The surface this nanobody covers on an acyl carrier protein from Nostocales is mostly helical, with a stretch of nonpolar side chains bordered by polar and charged ones. Every structure and outcome here is computed, and none has been measured in an experiment.

Target sequence: MSNAEQLNIERTVLELLEYFVCEAGQKPQLTDILIDDLKVDGDDFGMDFVLELQRKFQIKIPAKEWNEVFTVQDVVNLVKRFYQ

Starting nanobody: QVQLQESGGGLVQPGGSLRLSCAASGFTFSDYAMGWFRQAPGKEREFVAASILSPFLRNYADSVKGRFTISTDNAKNTVYLQMNSLNSGDTAVYYCAAVTAEYLLSRRPEEYDYWGQGTQVTVSS

Predicted starting complex, target first:
């Protein structure tokens, strides 16, 4: 995977989080903890964000993989595992 | 052997609350998505809510959003449904169901592999 592809994954994840999850004016960071820093409550994060993420990268991520996702970097890493 | 057992149903007045529980055994709880479905007399079984262990992937029927909350307790192998602001349209038998979490949370009853016996919820004055 090229550096350009890695940066595109990071950018896209951050853009989608900003759109679906973050409050107005809030910019997500890779180091943010989804619950503590972005205040993800589960109701808004779930289907819309994950479905759009999967559509943009043309991937399918088993739902159980999300049990191990804690930070924004974890989301990026999960996309990298299934992107190919 | 997989077993699901619902509890917490009963008679409640409109505007009231109930908390349903579903105790699960016989599988690795983190590998499954858990769902709640309901069936009113003369109607098809319909989706209410589903979740994996993590709060990040949860899904609700439009008719219950803002009133019902699904949650999980991995230590007890239990899924809950907190039902608030109940109305007569919520009267039904509520079923707990489980499916392997290989794909996103399904709203379709035919995709769930395991089912509980159901618990009756009745909303009347």
């Amino acid at each position: 995977m090229s550096n350009a592809e890695q940066l595109n994954i990071e950018r896209t994840v951050l853009e989608l989080l900003e759109y679906f999850v973050c409050e107005a004016g809030q910019k997500p960071q890779l180091t943010d903890i989804l619950i503590d820093d972005l205040k993800v409550d589960g109701d808004d994060f779930g289907m819309d964000f994950v479905l759009e993420l999967q559509r943009k990268f043309q991937i399918k991520i088993p739902a159980k993989e999300w049990n191990e996702v804690f930070t924004v970097q974890d989301v990026v890493n999960l996309v990298k595992r299934f992107y190919q | 052997q997989v077993q699901l057992q619902e509890s917490g149903g009963g008679l409640v007045q409109p505007g009231g609350s109930l908390r349903l529980s579903c105790a699960a055994s016989g599988f690795t709880f983190s590998d499954y998505a858990m769902g709640w479905f309901r069936q009113a007399p003369g109607k098809e079984r319909e989706f209410v809510a589903a979740s994996i262990l993590s709060p990040f992937l949860r899904n609700y029927a439009d008719s219950v959003k803002g009133r019902f909350t699904i949650s999980t307790d991995n230590a007890k192998n239990t899924v809950y449904l907190q039902m608030n602001s109940l109305n007569s349209g919520d009267t039904a038998v509520y079923y707990c169901a489980a499916v392997t979490a290989e794909y996103l949370l399904s709203r379709r009853p035919e995709e769930y592999d395991y089912w509980g016996q159901g618990t009756q919820v009745t909303v009347s004055s």

Numbering is sequential along each chain, not by an antibody scheme. Residues belong to the nanobody unless assigned to the target. Each variant is made from and compared with the working design, the best so far.

## Variant 1

Problem: E111 in CDR3 has no steady contact with the target. What does E111->D do?

Solution: The calculation is indifferent, and the working design stays. D111 also lacks a steady partner, so keeping the charge on a shorter side chain probably matters little.

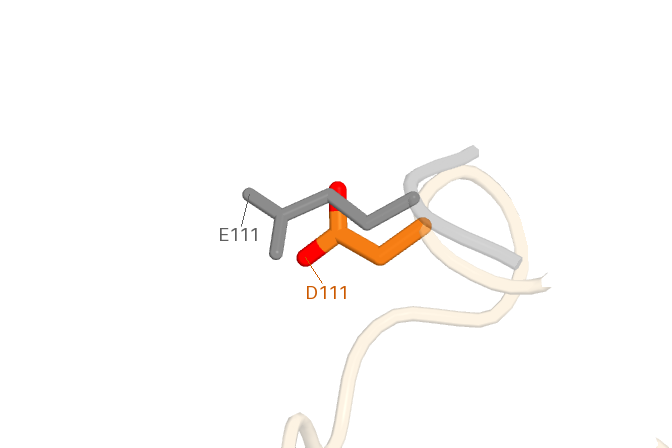
E111->D, with the old side chain gray and the new one orange; target residues, blue in close-ups, are too distant to appear. These views use one predicted model apiece and draw its polar contacts as dashes; only those that persist from model to model count as bonds in the text.

## Variant 2

Problem: I52 in CDR2 rests against the target's A63 and W66. How does its isomer fare in I52->L?

Solution: It is strongly disfavored by the calculation and dropped. No reliable pose emerges, suggesting that this spot depends on isoleucine's shape as well as its nonpolar character.

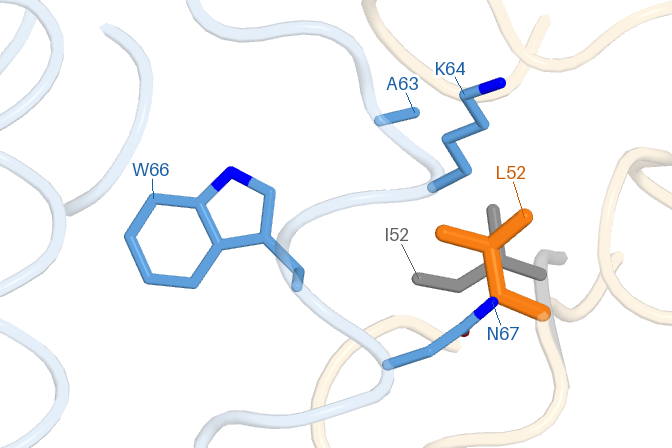
I52->L beside target A63, K64, W66 and N67.

## Variant 3

Problem: The backbone of L53 in CDR2 hydrogen-bonds to target N67. In CDR3, E102 forms a salt bridge with target K64, and Y103 grazes target A63. What follows from L53->V + E102->D + Y103->D?

Solution: The calculation favors this variant, which becomes the working design. V53 keeps the backbone bond, D102 only brushes target K64 and its neighbors, and D103 forms a salt bridge with target K60. Elsewhere, R58 bonds to the backbone of target D41, and R107 pairs with target D44. Better charge matching may explain the gain, though no single change can be credited.

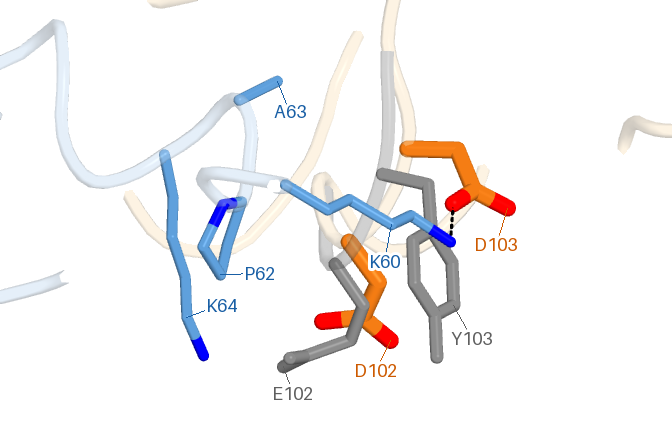
E102->D + Y103->D near target K60, P62, A63 and K64.

## Variant 4

Problem: L105 in CDR3 lies against target M47. What happens when L105->G removes its side chain?

Solution: The change is heavily disfavored and discarded. The complex cannot be modelled confidently, perhaps because glycine gives up a nonpolar contact and loosens the loop.

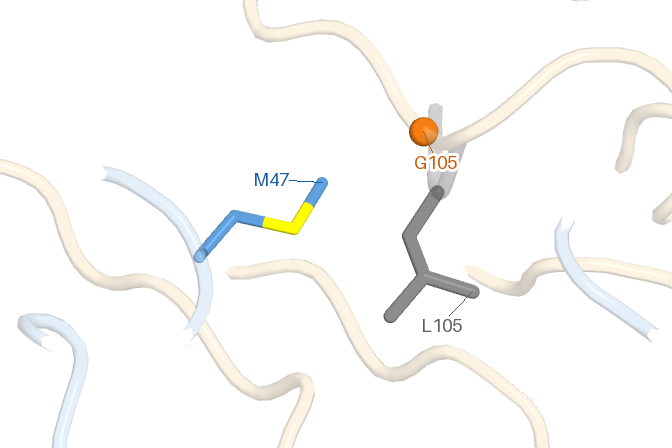
L105->G next to target M47.

## Variant 5

Problem: What if L105->R replaces that same contact with target M47 by a long, charged side chain?

Solution: This too is strongly disfavored, so L105 stays. No dependable pose is found. Both glycine and arginine take away a fully nonpolar side chain, which methionine probably prefers as a neighbor.

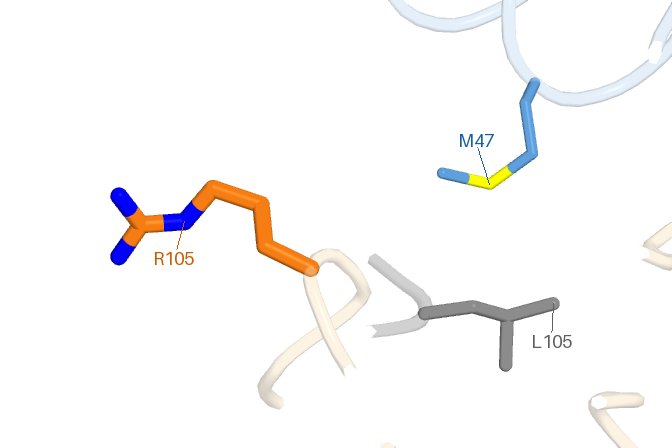
L105->R, laid onto the earlier design's pose, with target M47.

## Variant 6

Problem: R58 in CDR2 hydrogen-bonds to the backbone of target D41. How is R58->Y received?

Solution: The calculation disfavors it sharply, and arginine remains. The nanobody's placement becomes uncertain. A rigid, neutral ring may suit this acidic stretch less well than a flexible, positive side chain.

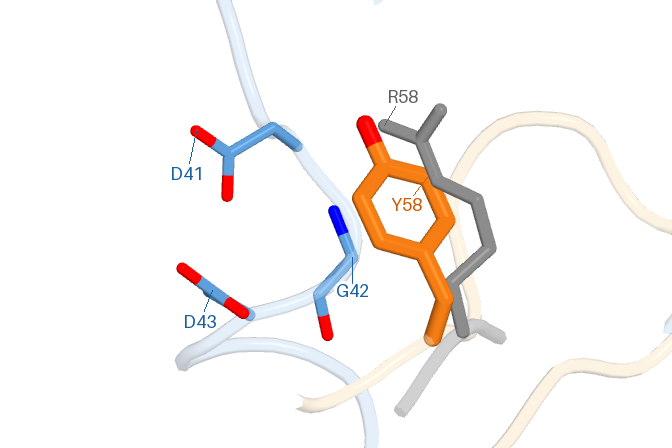
R58->Y near target D41, G42 and D43.

## Variant 7

Problem: V53 bonds through its backbone to target N67. What comes of restoring the original residue with V53->L?

Solution: Neither version is favored, so V53 is kept. Leucine makes the same backbone bond, although R58 loses its bond to target D41. The gain in variant 3 therefore probably came from one or both CDR3 changes.

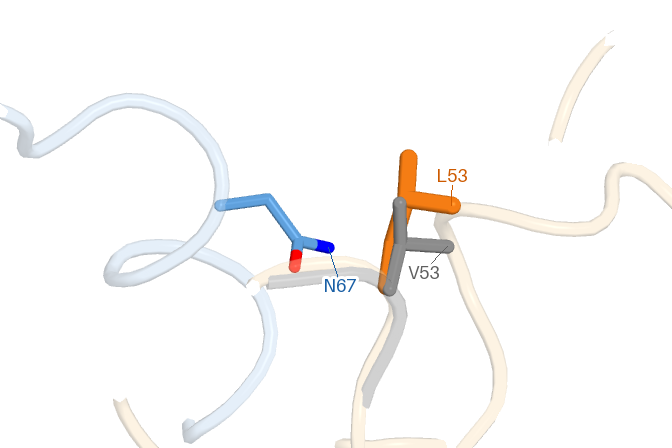
V53->L beside target N67.

## Variant 8

Problem: V53 bonds to target N67. In CDR3, A101 nestles against target A63 and K64 with backbone-to-backbone hydrogen bonding, while L104 meets target M47, V50 and L51. What does V53->T + A101->F + L104->F bring?

Solution: The trio is disfavored by a wide margin and set aside. It yields no trustworthy pose. The new rings may crowd the target's helices, but the effects of the three changes cannot be separated.

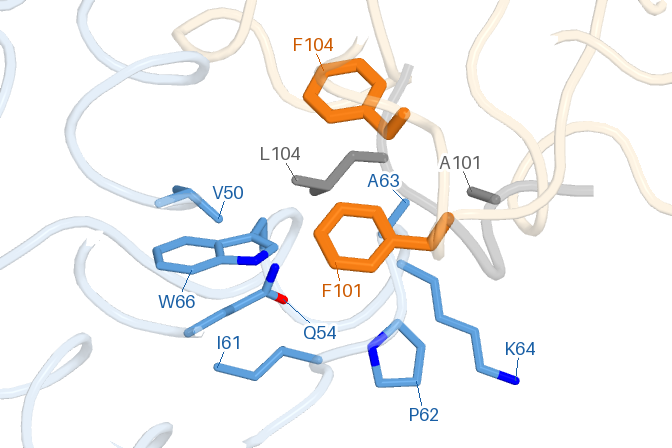
A101->F + L104->F among target residues including V50, Q54, A63, K64 and W66.

## Variant 9

Problem: I52 sits against target A63, W66 and N67. What is the effect of I52->K?

Solution: Lysine is strongly disfavored, and I52 stays. The prediction settles on no convincing arrangement. Burying a charge is probably costly, and lysine, like leucine, lacks isoleucine's branch next to the backbone.

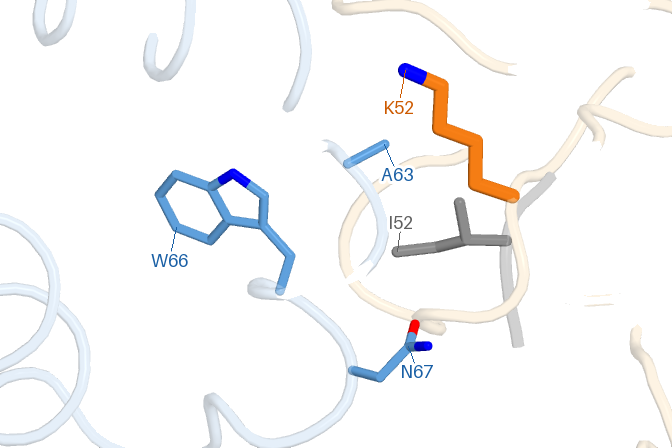
I52->K with target A63, W66 and N67.

## Variant 10

Problem: R58 reaches the backbone of target D41 with a hydrogen bond. How does R58->K compare?

Solution: The two come out about level, leaving the working design as it is. K58 only skims target D41, D43, D44 and M47. Set beside the tyrosine result, this suggests that charge or flexibility matters more than that particular bond.

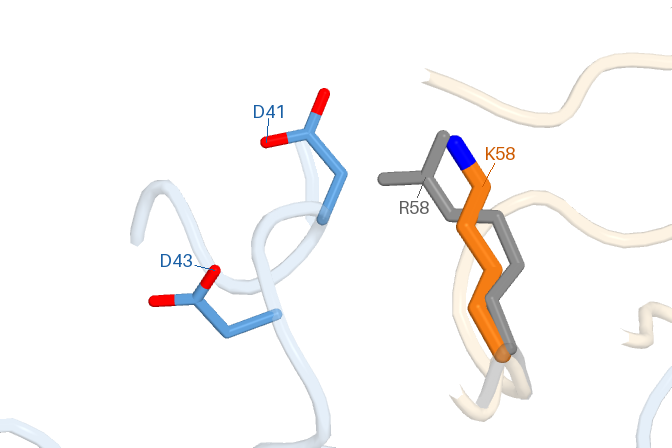
R58->K near target D41 and D43.

## Variant 11

Problem: The backbone of S54 in CDR2 bonds to target N67, R58 bonds to target D41, and D102 lightly touches target K60, P62, A63 and K64. Where does S54->L + R58->G + D102->E lead?

Solution: The calculation heavily disfavors the combination, and it is dropped. Its pose is unreliable. Added bulk at position 54 or lost charge at 58 could be responsible, but neither is tested alone here.

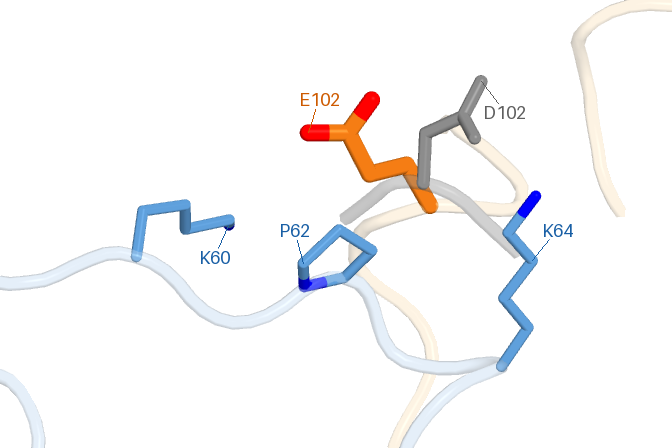
D102->E beside target K60, P62 and K64.

## Variant 12

Problem: F56 in CDR2 lies among target L34, V40, F45, G46, F49 and W66. What results from F56->L?

Solution: Leucine is favored by the calculation and enters the working design. It contacts target L34, I35, V40, F45 and V69. R58 trades its bond to target D41 for a backbone-to-backbone bond with target D43. That aspartate also gains a hydrogen bond from the backbone of framework Y60 and a salt bridge with framework K65. L57 and L104 lose touch with target M47. The smaller nonpolar side chain may let the nanobody settle differently, bringing its framework within reach.

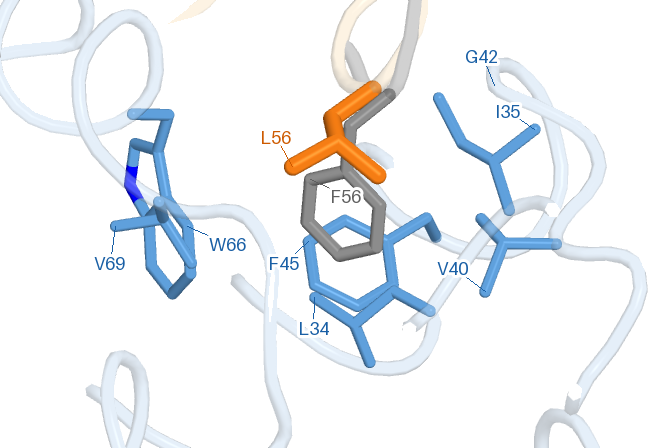
F56->L amid target L34, I35, V40, G42, F45, W66 and V69.

## Variant 13

Problem: S54 now both touches target N67 and bonds to it through the backbone. What does S54->I do?

Solution: It is strongly disfavored, so serine stays. I54 keeps both interactions, while R58 gains contact with target G42 and D102 a salt bridge with target K64. These contacts do not explain the result.

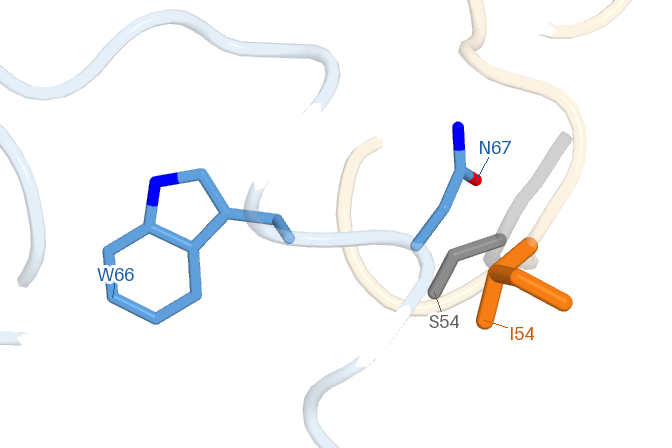
S54->I next to target W66 and N67.

## Variant 14

Problem: The backbone of S30 in CDR1 bonds to target N67, I52 contacts target A63, W66 and N67, and A101 touches and bonds with target A63 and K64. How does S30->T + I52->A + A101->L fare?

Solution: The set is sharply disfavored and not kept. T30 merely grazes target N67, A52 has no steady contact, and L101 retains only its packing against target A63. V53 also loses its bond to target N67. A gap at position 52 and crowding at 101 are plausible causes, though neither is isolated.

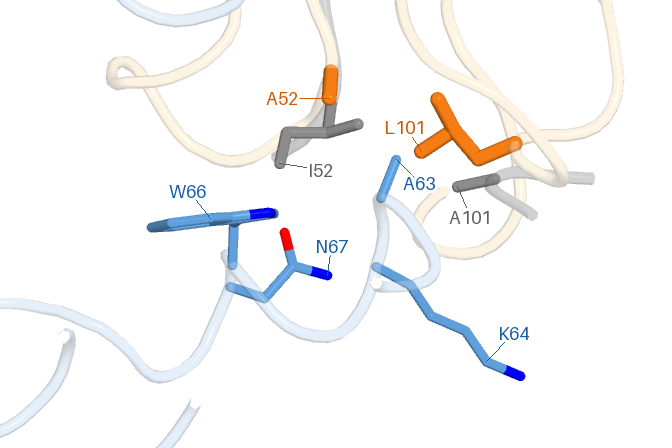
I52->A + A101->L with target A63, K64, W66 and N67.

## Variant 15

Problem: R58 now bonds backbone to backbone with target D43. What does R58->K do in this setting?

Solution: The calculation shows no real preference, and R58 remains. K58 rests against target G42 and bonds to its backbone instead. A flexible, positive residue again seems sufficient.

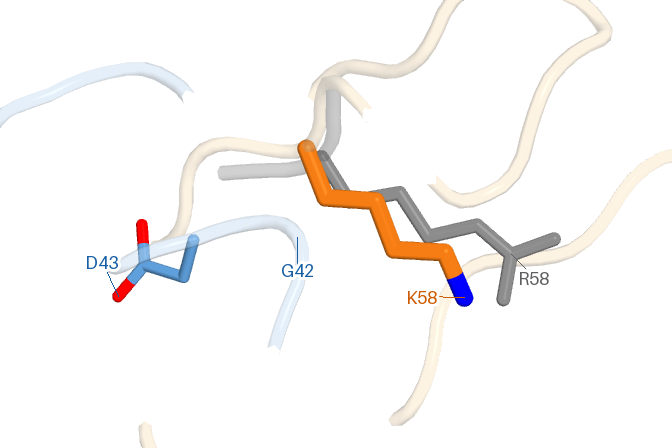
R58->K beside target G42 and D43.

## Variant 16

Problem: The backbones of V53 and S54 bond to target N67, and that of R58 to target D43. What happens with V53->L + S54->F + R58->I?

Solution: Heavily disfavored, the variant is discarded. It cannot be placed on the target with confidence. Since leucine at 53 was tolerated earlier, bulk at 54 or lost charge at 58 is the likelier cause.

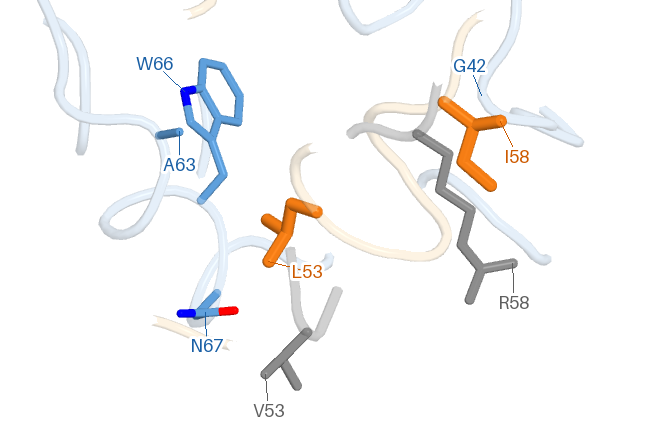
V53->L + R58->I with target G42, A63, W66 and N67.

## Variant 17

Problem: L57 in CDR2 leans on target A63 and W66. What follows from L57->A?

Solution: The calculation strongly disfavors alanine, so L57 stays. A57 only brushes target G42, and R58 loses its bond with target D43, although D102 gains a salt bridge with target K64. A methyl group is probably too short to cover this nonpolar surface.

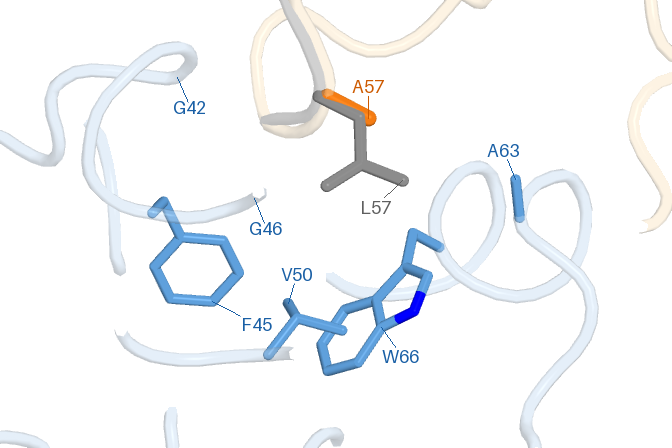
L57->A near target G42, F45, G46, V50, A63 and W66.

## Variant 18

Problem: Starting again from L57 against target A63 and W66, how does L57->I compare?

Solution: It is roughly a tie, and the working design is unchanged. I57 still touches target W66, and N59 gains a hydrogen bond to target D43 as R58 loses its own. Nonpolar bulk seems to count for more here than exact branching.

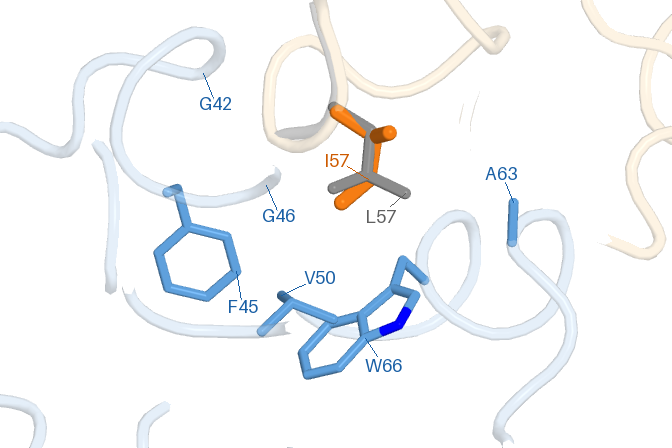
L57->I near target G42, F45, G46, V50, A63 and W66.

## The resulting design

The best design overall is variant 12, which carries L53->V + F56->L + E102->D + Y103->D. The calculation strongly favors it over the start, and its interface is predicted with confidence.

Final nanobody: QVQLQESGGGLVQPGGSLRLSCAASGFTFSDYAMGWFRQAPGKEREFVAASIVSPLLRNYADSVKGRFTISTDNAKNTVYLQMNSLNSGDTAVYYCAAVTADDLLSRRPEEYDYWGQGTQVTVSS

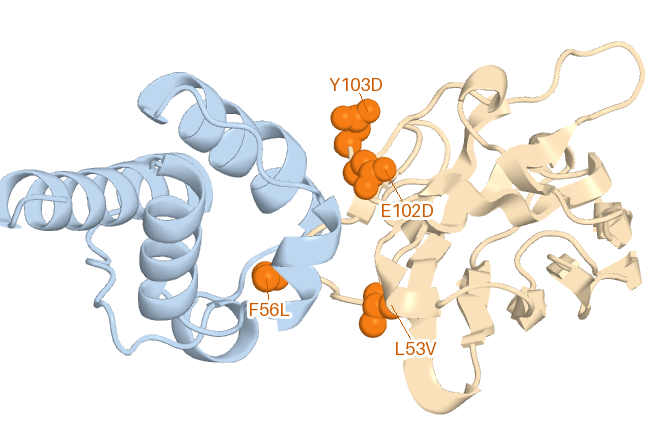
The whole final complex, with the target pale blue, the nanobody pale orange and side chains that differ from the start as orange spheres.

## What this target wants

The predictions favor a CDR2 that fits nonpolar side chains to the target: isoleucine at 52 against target A63 and W66, leucine over phenylalanine at 56 near target L34, V40 and F45, and leucine or isoleucine at 57. Backbone hydrogen bonds tie S30, V53 and S54 to target N67, and A101 to target A63 and K64, while L104 covers target V50 and L51.

Around this core they favor complementary charges, with D103 facing target K60, K65 facing target D43, and arginine or lysine at 58 beside the acidic stretch.

They disfavor leucine or lysine at 52, isoleucine at 54, alanine at 57 and tyrosine at 58. Glycine and arginine at 105 are also disfavored, although L105 is not among the final contacts. Larger residues at 101 and 104 look risky, but appear only alongside other changes.